Side-chain changes in a nanobody against a Blautia DUF4367 protein

A surface that mixes oily side chains with charges and exposed backbone poses a chemical problem: a binder must cover the nonpolar parts without stranding polar groups that were paired with water. This site on a DUF4367 domain-containing protein from Blautia presented such a mixture, spread over strands, loops and a helix. All structures and binding changes described here came from computation, and none was measured at the bench.

Target sequence: MSFDYQKNGDVVSFEQQKFNSKLIPSGDIIATVNGTNLYYVHYINKVVSDDYELTEQDKKDQASGKLVFSYDDSASQIDVSQVQSVNWNKDDIQYDLLQIDGKLSAGELADMAKEVINNRR

Starting nanobody sequence: QVQLVESGGGLVRPGGSLRLSCAASGSGFSKLVFGWYRQAPGKQRELVARISTKGNTYYADSVKGRFTISRDNAKNAVYLQMNSLKPEDTAVYYCNAFYEGSPGWQYWGQGTQVTVSS

Computed backbone of the complex, before any changes:
């Protein structure tokens, strides 16, 4: 299930899905709300063609989790976007608040997550 | 959903070799990025090697030239060949995977112990 939120002209996508017990949130814990940890990730997404050759910096950034690739055979240029999300699991449900090329800070996304957690009681 | 099961750990003398295997079950193996992490007692878990969906590899400096990560999409398996083992390589080794578009959610195996001792 997914919804979009608006905040100061930015779109923040909210997703939830049934938790897979083998799938663990990653990233930095930036807050804890009623015993639930909020995990923050921030990475660059590059859209590239299948024949794109990674630079040495690309390899380092990919290995550290700062960079991911999406492959599109019709890509004629590298398209770059910033992705931020706050993720948590609770009661066998995975939650994501995700922003692409947005202006909200990690703290502002965390505040939205706290509101979601507190309003779902 | 994906499950990861490591094997191939054990006791080996310094200078020896081991090959770790990670069997991945579930759909979408070719869309997963895989890594090997290790954790020694009292230390933080650290990335040892990673292999992308396209086969690009990365190695921590401490293992570069001695360890080789590989993947076999036909067998749904990932391997870590460890050569010239040192006592400092002693750790629990974990297989790790995630879908490249979703690095905020990752799968972990239970780990396999590697002990390098005389």
């Amino acid at each position: 299930m997914s919804f979009d939120y608006q905040k100061n002209g930015d779109v923040v996508s909210f997703e939830q899905q049934k938790f897979n017990s083998k799938l663990i949130p990653s990233g930095d814990i930036i807050a804890t709300v009623n015993g639930t940890n909020l995990y923050y990730v921030h990475y660059i997404n590059k859209v590239v063609s299948d024949d794109y050759e990674l630079t040495e910096q690309d390899k380092k950034d990919q290995a550290s989790g700062k960079l991911v690739f999406s492959y599109d055979d019709s890509a004629s240029q590298i398209d770059v976007s910033q992705v931020q999300s706050v993720n948590w699991n609770k009661d066998d449900i995975q939650y994501d608040l995700l922003q692409i090329d947005g202006k909200l800070s990690a703290g502002e996304l965390a505040d939205m997550a706290k509101e979601v957690i507190n309003n779902r009681r | 959903q994906v499950q990861l099961v490591e094997s191939g750990g054990g006791l080996v003398r310094p200078g020896g070799s081991l090959r770790l295997s990670c069997a991945a079950s579930g759909s979408g193996f070719s869309k997963l990025v895989f890594g090997w992490y290790r954790q020694a007692p009292g230390k933080q878990r650290e990335l040892v090697a990673r292999i992308s969906t396209k086969g690009n590899t990365y190695y921590a400096d401490s293992v570069k030239g001695r360890f080789t990560i590989s993947r076999d999409n036909a067998k749904n398996a990932v391997y870590l060949q460890m050569n010239s083992l040192k006592p400092e390589d002693t750790a629990v080794y974990y297989c790790n995977a995630f879908y490249e578009g979703s690095p905020g959610w990752q799968y972990w195996g239970q780990g396999t112990q590697v002990t390098v001792s005389s």

Numbering runs sequentially along each chain rather than by an antibody scheme, and residues belong to the nanobody unless marked as the target's. In the starting model, CDR2 faced the target's helix around Q62 and A63, while CDR3 lay across its strands and along residues 22 to 26. Each design was made from, and compared with, the best so far, called the parent.

The first design, S52N+N56K+E100I, made the modelled interface deteriorate sharply, leaving no reliable pose. In CDR2, S52 had only grazed target Q62, and N56 had rested on target L54. In CDR3, E100 had hydrogen-bonded to the target's Q62 and F69 backbone. Isoleucine cannot make those side-chain bonds, but the loss could not be assigned to any one change.

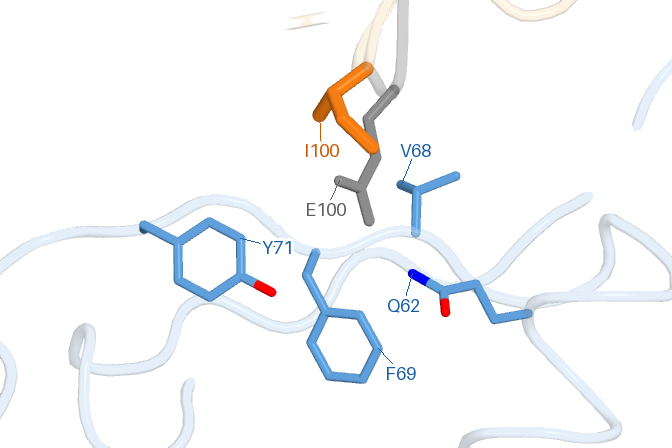
E100I overlaid on the parent's pose near target Q62, V68, F69 and Y71, with the old side chain gray, the new one orange and target residues blue. In every panel, a dashed line is a polar contact in that particular model; the text follows the consensus of the predictions, so the two can differ.

N56S+E100L+G104Y was also expected to reduce affinity greatly, with no dependable placement on the target. It shortened residue 56, again made residue 100 nonpolar, and put a large ring on CDR3 residue 104, where glycine had bonded to target S26 through its backbone. Their effects could not be separated.

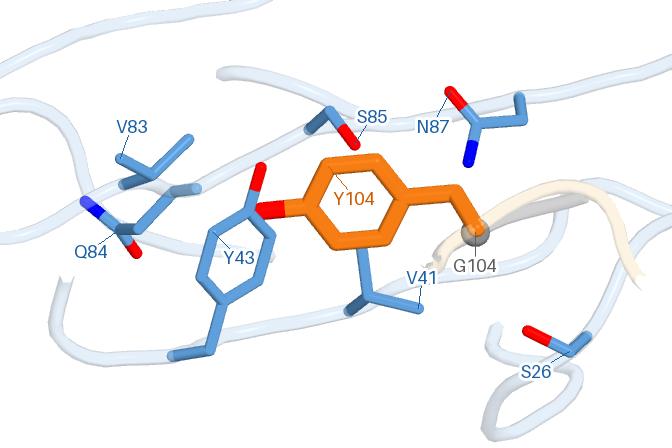
G104Y overlaid on the parent's pose near target S26, V41, Y43 and S85.

With P103V alone, the modelled interface deteriorated badly and the pose became uncertain. This CDR3 proline had lain against target Y43 and V68 while its backbone bonded to target S26. Valine is similarly nonpolar, so greasiness was evidently not enough; its branched shape may have suited the loop poorly.

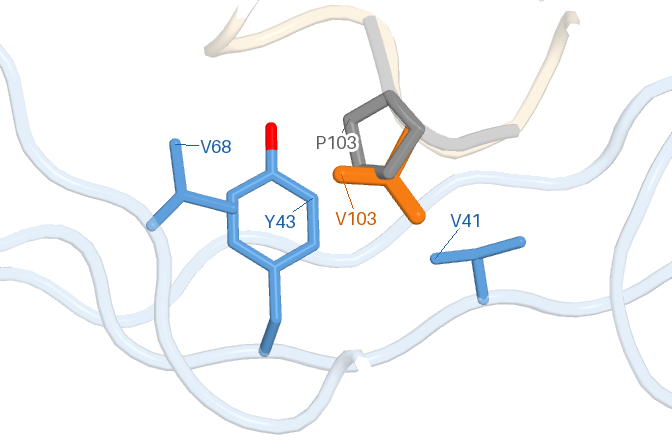
P103V beside target V41, Y43 and V68.

Q106A left predicted affinity essentially unchanged, and the parent was kept. Alanine preserved this CDR3 position's backbone hydrogen bond to target I24 but gave up its contact with target S26. Elsewhere, G104 lost a bond to that serine and R50 gained one to the target's Q62 backbone. Position 106 seemed to contribute mainly through its main chain.

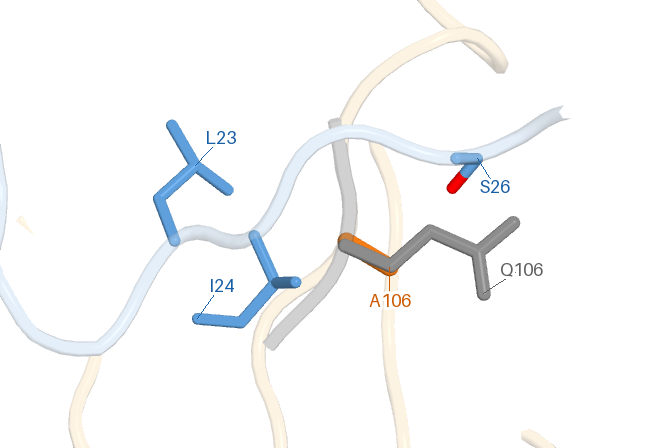
Q106A beside target L23, I24 and S26.

W105L caused a steep deterioration, and the model no longer settled on a pose. The CDR3 tryptophan had nestled among target L23, I24, P25, N87, W88, N89 and Q94, and hydrogen-bonded to target D96. An indole offers both a broad nonpolar face and an NH donor. Leucine, smaller and without a donor, probably could replace neither.

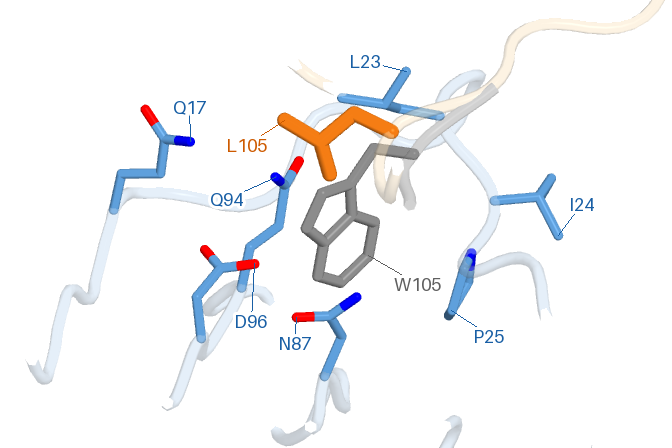
W105L overlaid on the parent's pose among target L23, I24, P25, N87, Q94 and D96.

K54L+N56Y+W105T was predicted to weaken binding severely and yielded no trustworthy complex. In CDR2, it removed the salt bridge from K54 to target D50 and enlarged residue 56. Given the leucine result, losing the tryptophan might have sufficed, though the other changes could have contributed.

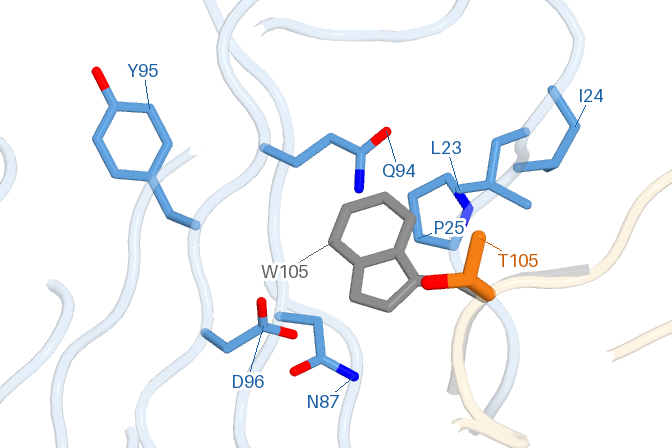
W105T overlaid on the parent's pose among target L23, I24, P25, N87 and D96.

G104Y, now on its own, made the modelled interface much poorer, again without a credible pose. Tyrosine could in principle keep glycine's backbone bonding to target S26, so the old contacts did not explain the loss. The ring may have fitted badly in this version of the loop.

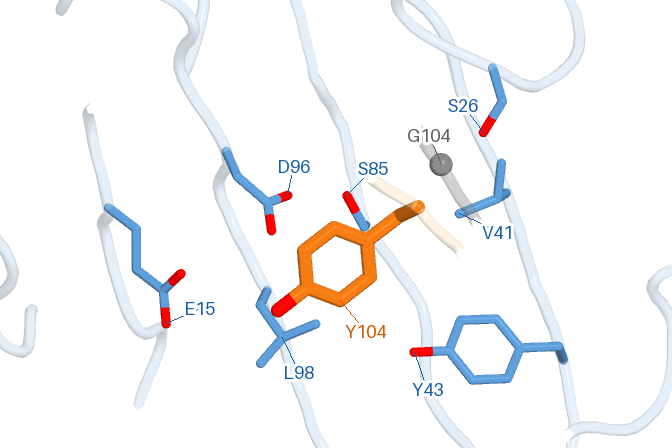
G104Y near target E15, S26, Y43, D96 and L98.

K54A+G104E+Y107F was expected to reduce affinity markedly, and its placement was unresolved. Alanine removed the charge that paired with target D50, while phenylalanine took the hydroxyl from a CDR3 ring lying on target K22 and L23. Glutamate at 104 risked repulsion from nearby target D96, a plausible cause that this design did not isolate.

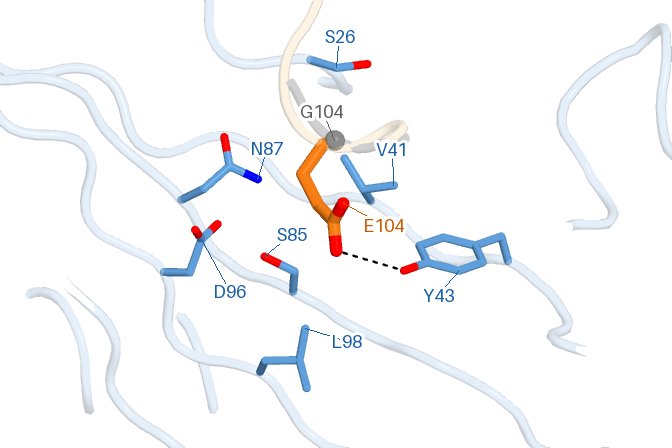
G104E near target S26, Y43, S85 and D96.

E100D made the modelled interface deteriorate, though less drastically. Aspartate kept the charge but lost the hydrogen bonds to target Q62 and F69, merely brushing target F69 and Y71. R50 also lost its packing against target A63. Being one methylene shorter apparently left the carboxylate out of reach of its partners.

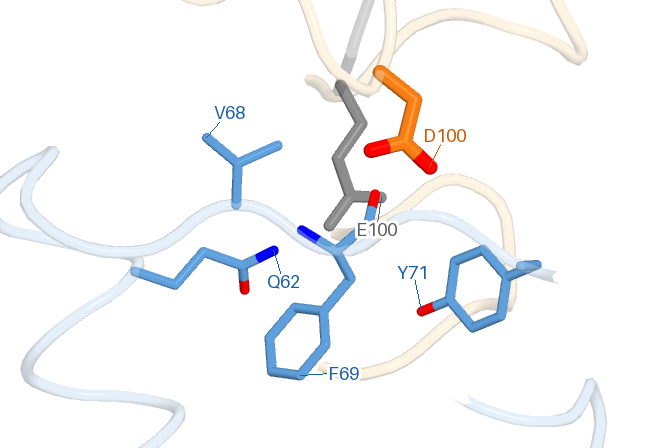
E100D beside target Q62, V68, F69 and Y71.

K54R made no appreciable difference to predicted affinity and was not adopted. Arginine reproduced both the salt bridge to target D50 and the contact with target Y71, suggesting that either long, positive side chain could serve.

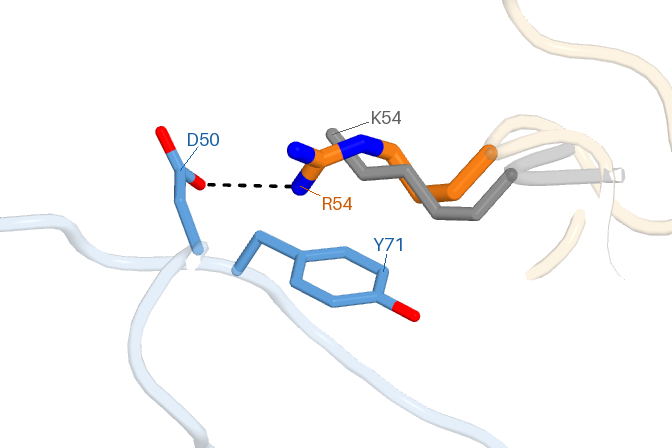
K54R beside target D50 and Y71.

With R50F, the modelled interface improved. The CDR2 arginine had touched target A63 and bonded to its backbone, whereas phenylalanine lay against both Q62 and A63 of that helix. A flat nonpolar ring may cover an alanine-bearing surface more cheaply than a charged group that must shed water. The gain came despite E100 losing its bond to the target's F69 backbone, and this design became the parent.

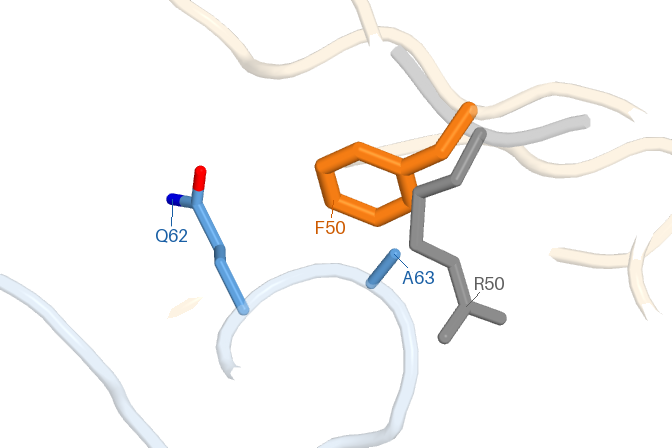
R50F against target Q62 and A63.

S52N+P103H+G104R was expected to enhance affinity further, and all three changes were carried forward. N52 reached target Q62, which serine had scarcely touched, and hydrogen-bonded to it as E100 let go. H103 kept the contacts with target S26 and Y43, left target V68, and added a hydrogen bond to the target's G65 backbone. R104 retained the backbone pairing with target S26, lay across target V41, Y43 and S85, and formed salt bridges with target E15 and D96. Q106 also gained a bond to target S26.

Arginine looked well matched, with a hydrocarbon stem for the strand surface and a positive tip for the acids, but the credit belonged to the combination. The result did show that position 104 could hold a large residue, and that S52N, present in the first design, was tolerable in this setting.

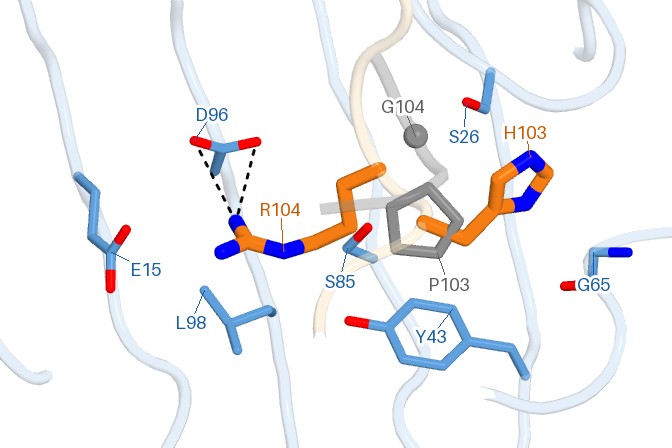
G104R and P103H among target E15, S26, Y43, G65, S85 and D96.

S102R was predicted to reduce affinity substantially. The CDR3 serine had lightly touched target Y43 and V68, and arginine made only glancing contact with target E15 and Q17. H103 shifted its packing from target G65 to V68, and Q106 lost its bond to target S26, although Y58 and R104 gained contacts. A second arginine so near R104 may have disturbed the loop without securing a salt bridge of its own.

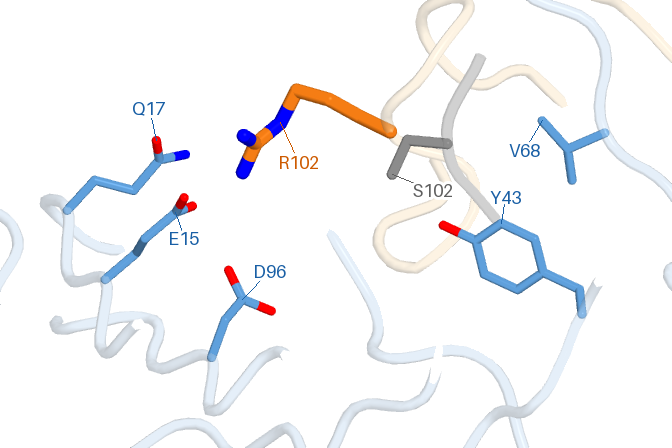
S102R near target E15, Q17, Y43 and V68.

After N52H, the modelled interface deteriorated. Histidine abandoned target Q62 to lie against target L54, F69 and Y71 and bond to the F69 backbone. N56 moved from target K59 to L54, F50 picked up target K59, and W105 lost touch with target N89. The new contacts apparently did not repay the lost bond to the helix and the accompanying shifts.

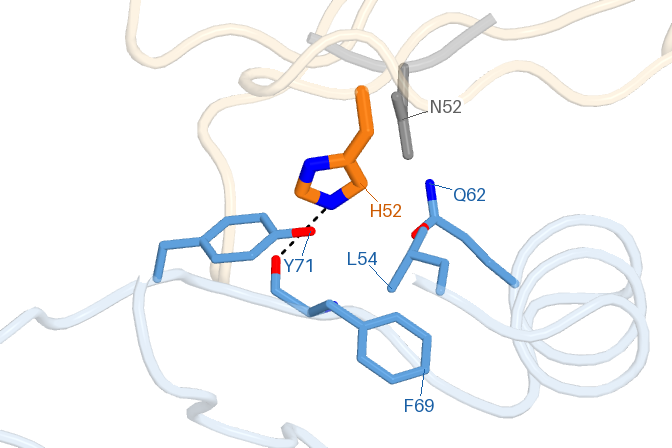
N52H among target L54, Q62, F69 and Y71.

E100G brought a large deterioration, with no convincing pose. In this parent, the glutamate's only steady contact was with target Y71, which hardly explained so great an effect. Glycine next to G101 may have left CDR3 too flexible, besides removing the side chain's reach.

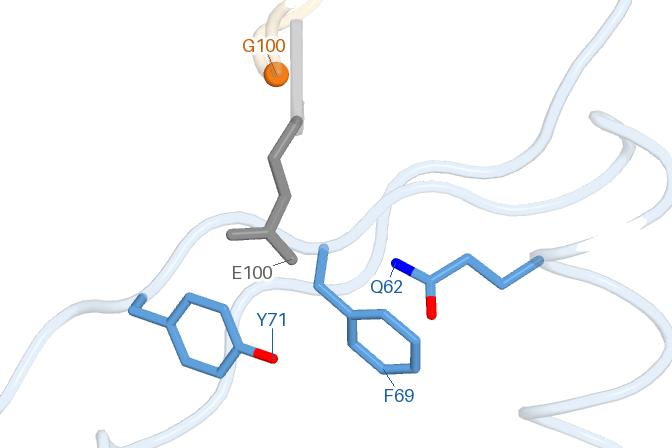
E100G overlaid on the parent's pose near target Q62, F69 and Y71.

G101N improved the modelled interface and joined the parent. The CDR3 glycine had skimmed the target's strands, whereas asparagine settled against target S70. Next door, E100 regained its bond to target Q62 and paired backbone to backbone with target F69. Replacing a flexible glycine may have steadied the loop and positioned its neighbor.

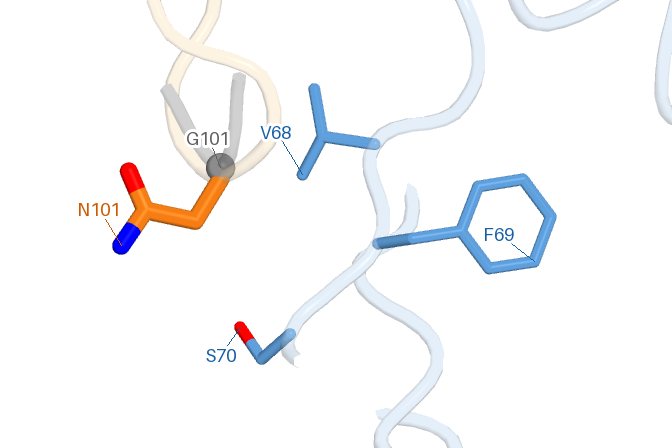
G101N beside target V68, F69 and S70.

R104F was expected to reduce affinity. Phenylalanine kept the backbone bond to target S26 and rested on target Y43, V83, S85 and L98, but the salt bridges to target E15 and D96 disappeared, as did the bond from H103 to target G65. A ring could therefore fit in this loop, unlike the outcome with tyrosine in the starting one, yet the positive charge appeared to add something that packing could not.

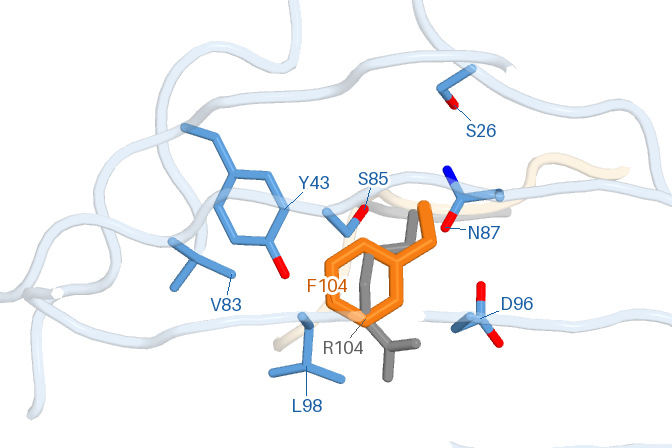
R104F among target S26, Y43, V83, S85, D96 and L98.

Y99P left the modelled interface about as good as before and was not retained. Neither residue at this CDR3 position made lasting contact with the target. E100 lost its bond to target Q62 at no evident cost, a reminder that individual hydrogen bonds did not always track the outcome.

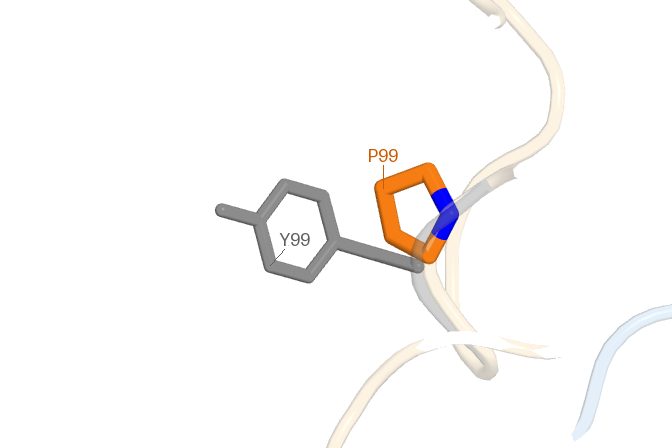
Y99P, with no target residue close enough to be drawn.

The best design overall was R50F+S52N+G101N+P103H+G104R. Its interface was confidently modelled, and its expected affinity was far above that of the starting nanobody.

Final nanobody sequence: QVQLVESGGGLVRPGGSLRLSCAASGSGFSKLVFGWYRQAPGKQRELVAFINTKGNTYYADSVKGRFTISRDNAKNAVYLQMNSLKPEDTAVYYCNAFYENSHRWQYWGQGTQVTVSS

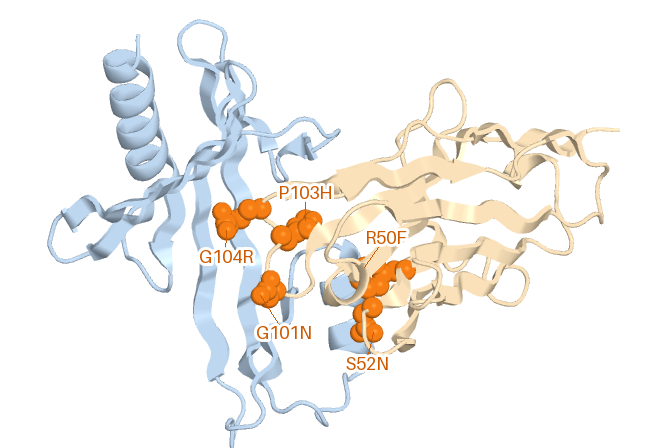
The final complex, with the target pale blue, the nanobody pale orange and the changed side chains as orange spheres.

The predictions favored a CDR3 built around W105, with its broad ring and bond to target D96, and backbone pairing along target residues 22 to 26. They preferred a long positive side chain at 104 for target E15 and D96, full-length glutamate at 100, and asparagine over glycine at 101. Histidine at 103 was supported only in combination. In CDR2, they favored phenylalanine at 50 against the helix and asparagine at 52 for target Q62, and accepted lysine or arginine at 54 opposite target D50. Positions 99 and 106 each tolerated the change tried. The models argued against shrinking residues 100 or 105, and against histidine at 52, arginine at 102, valine at 103 and the aromatic rings tried at 104.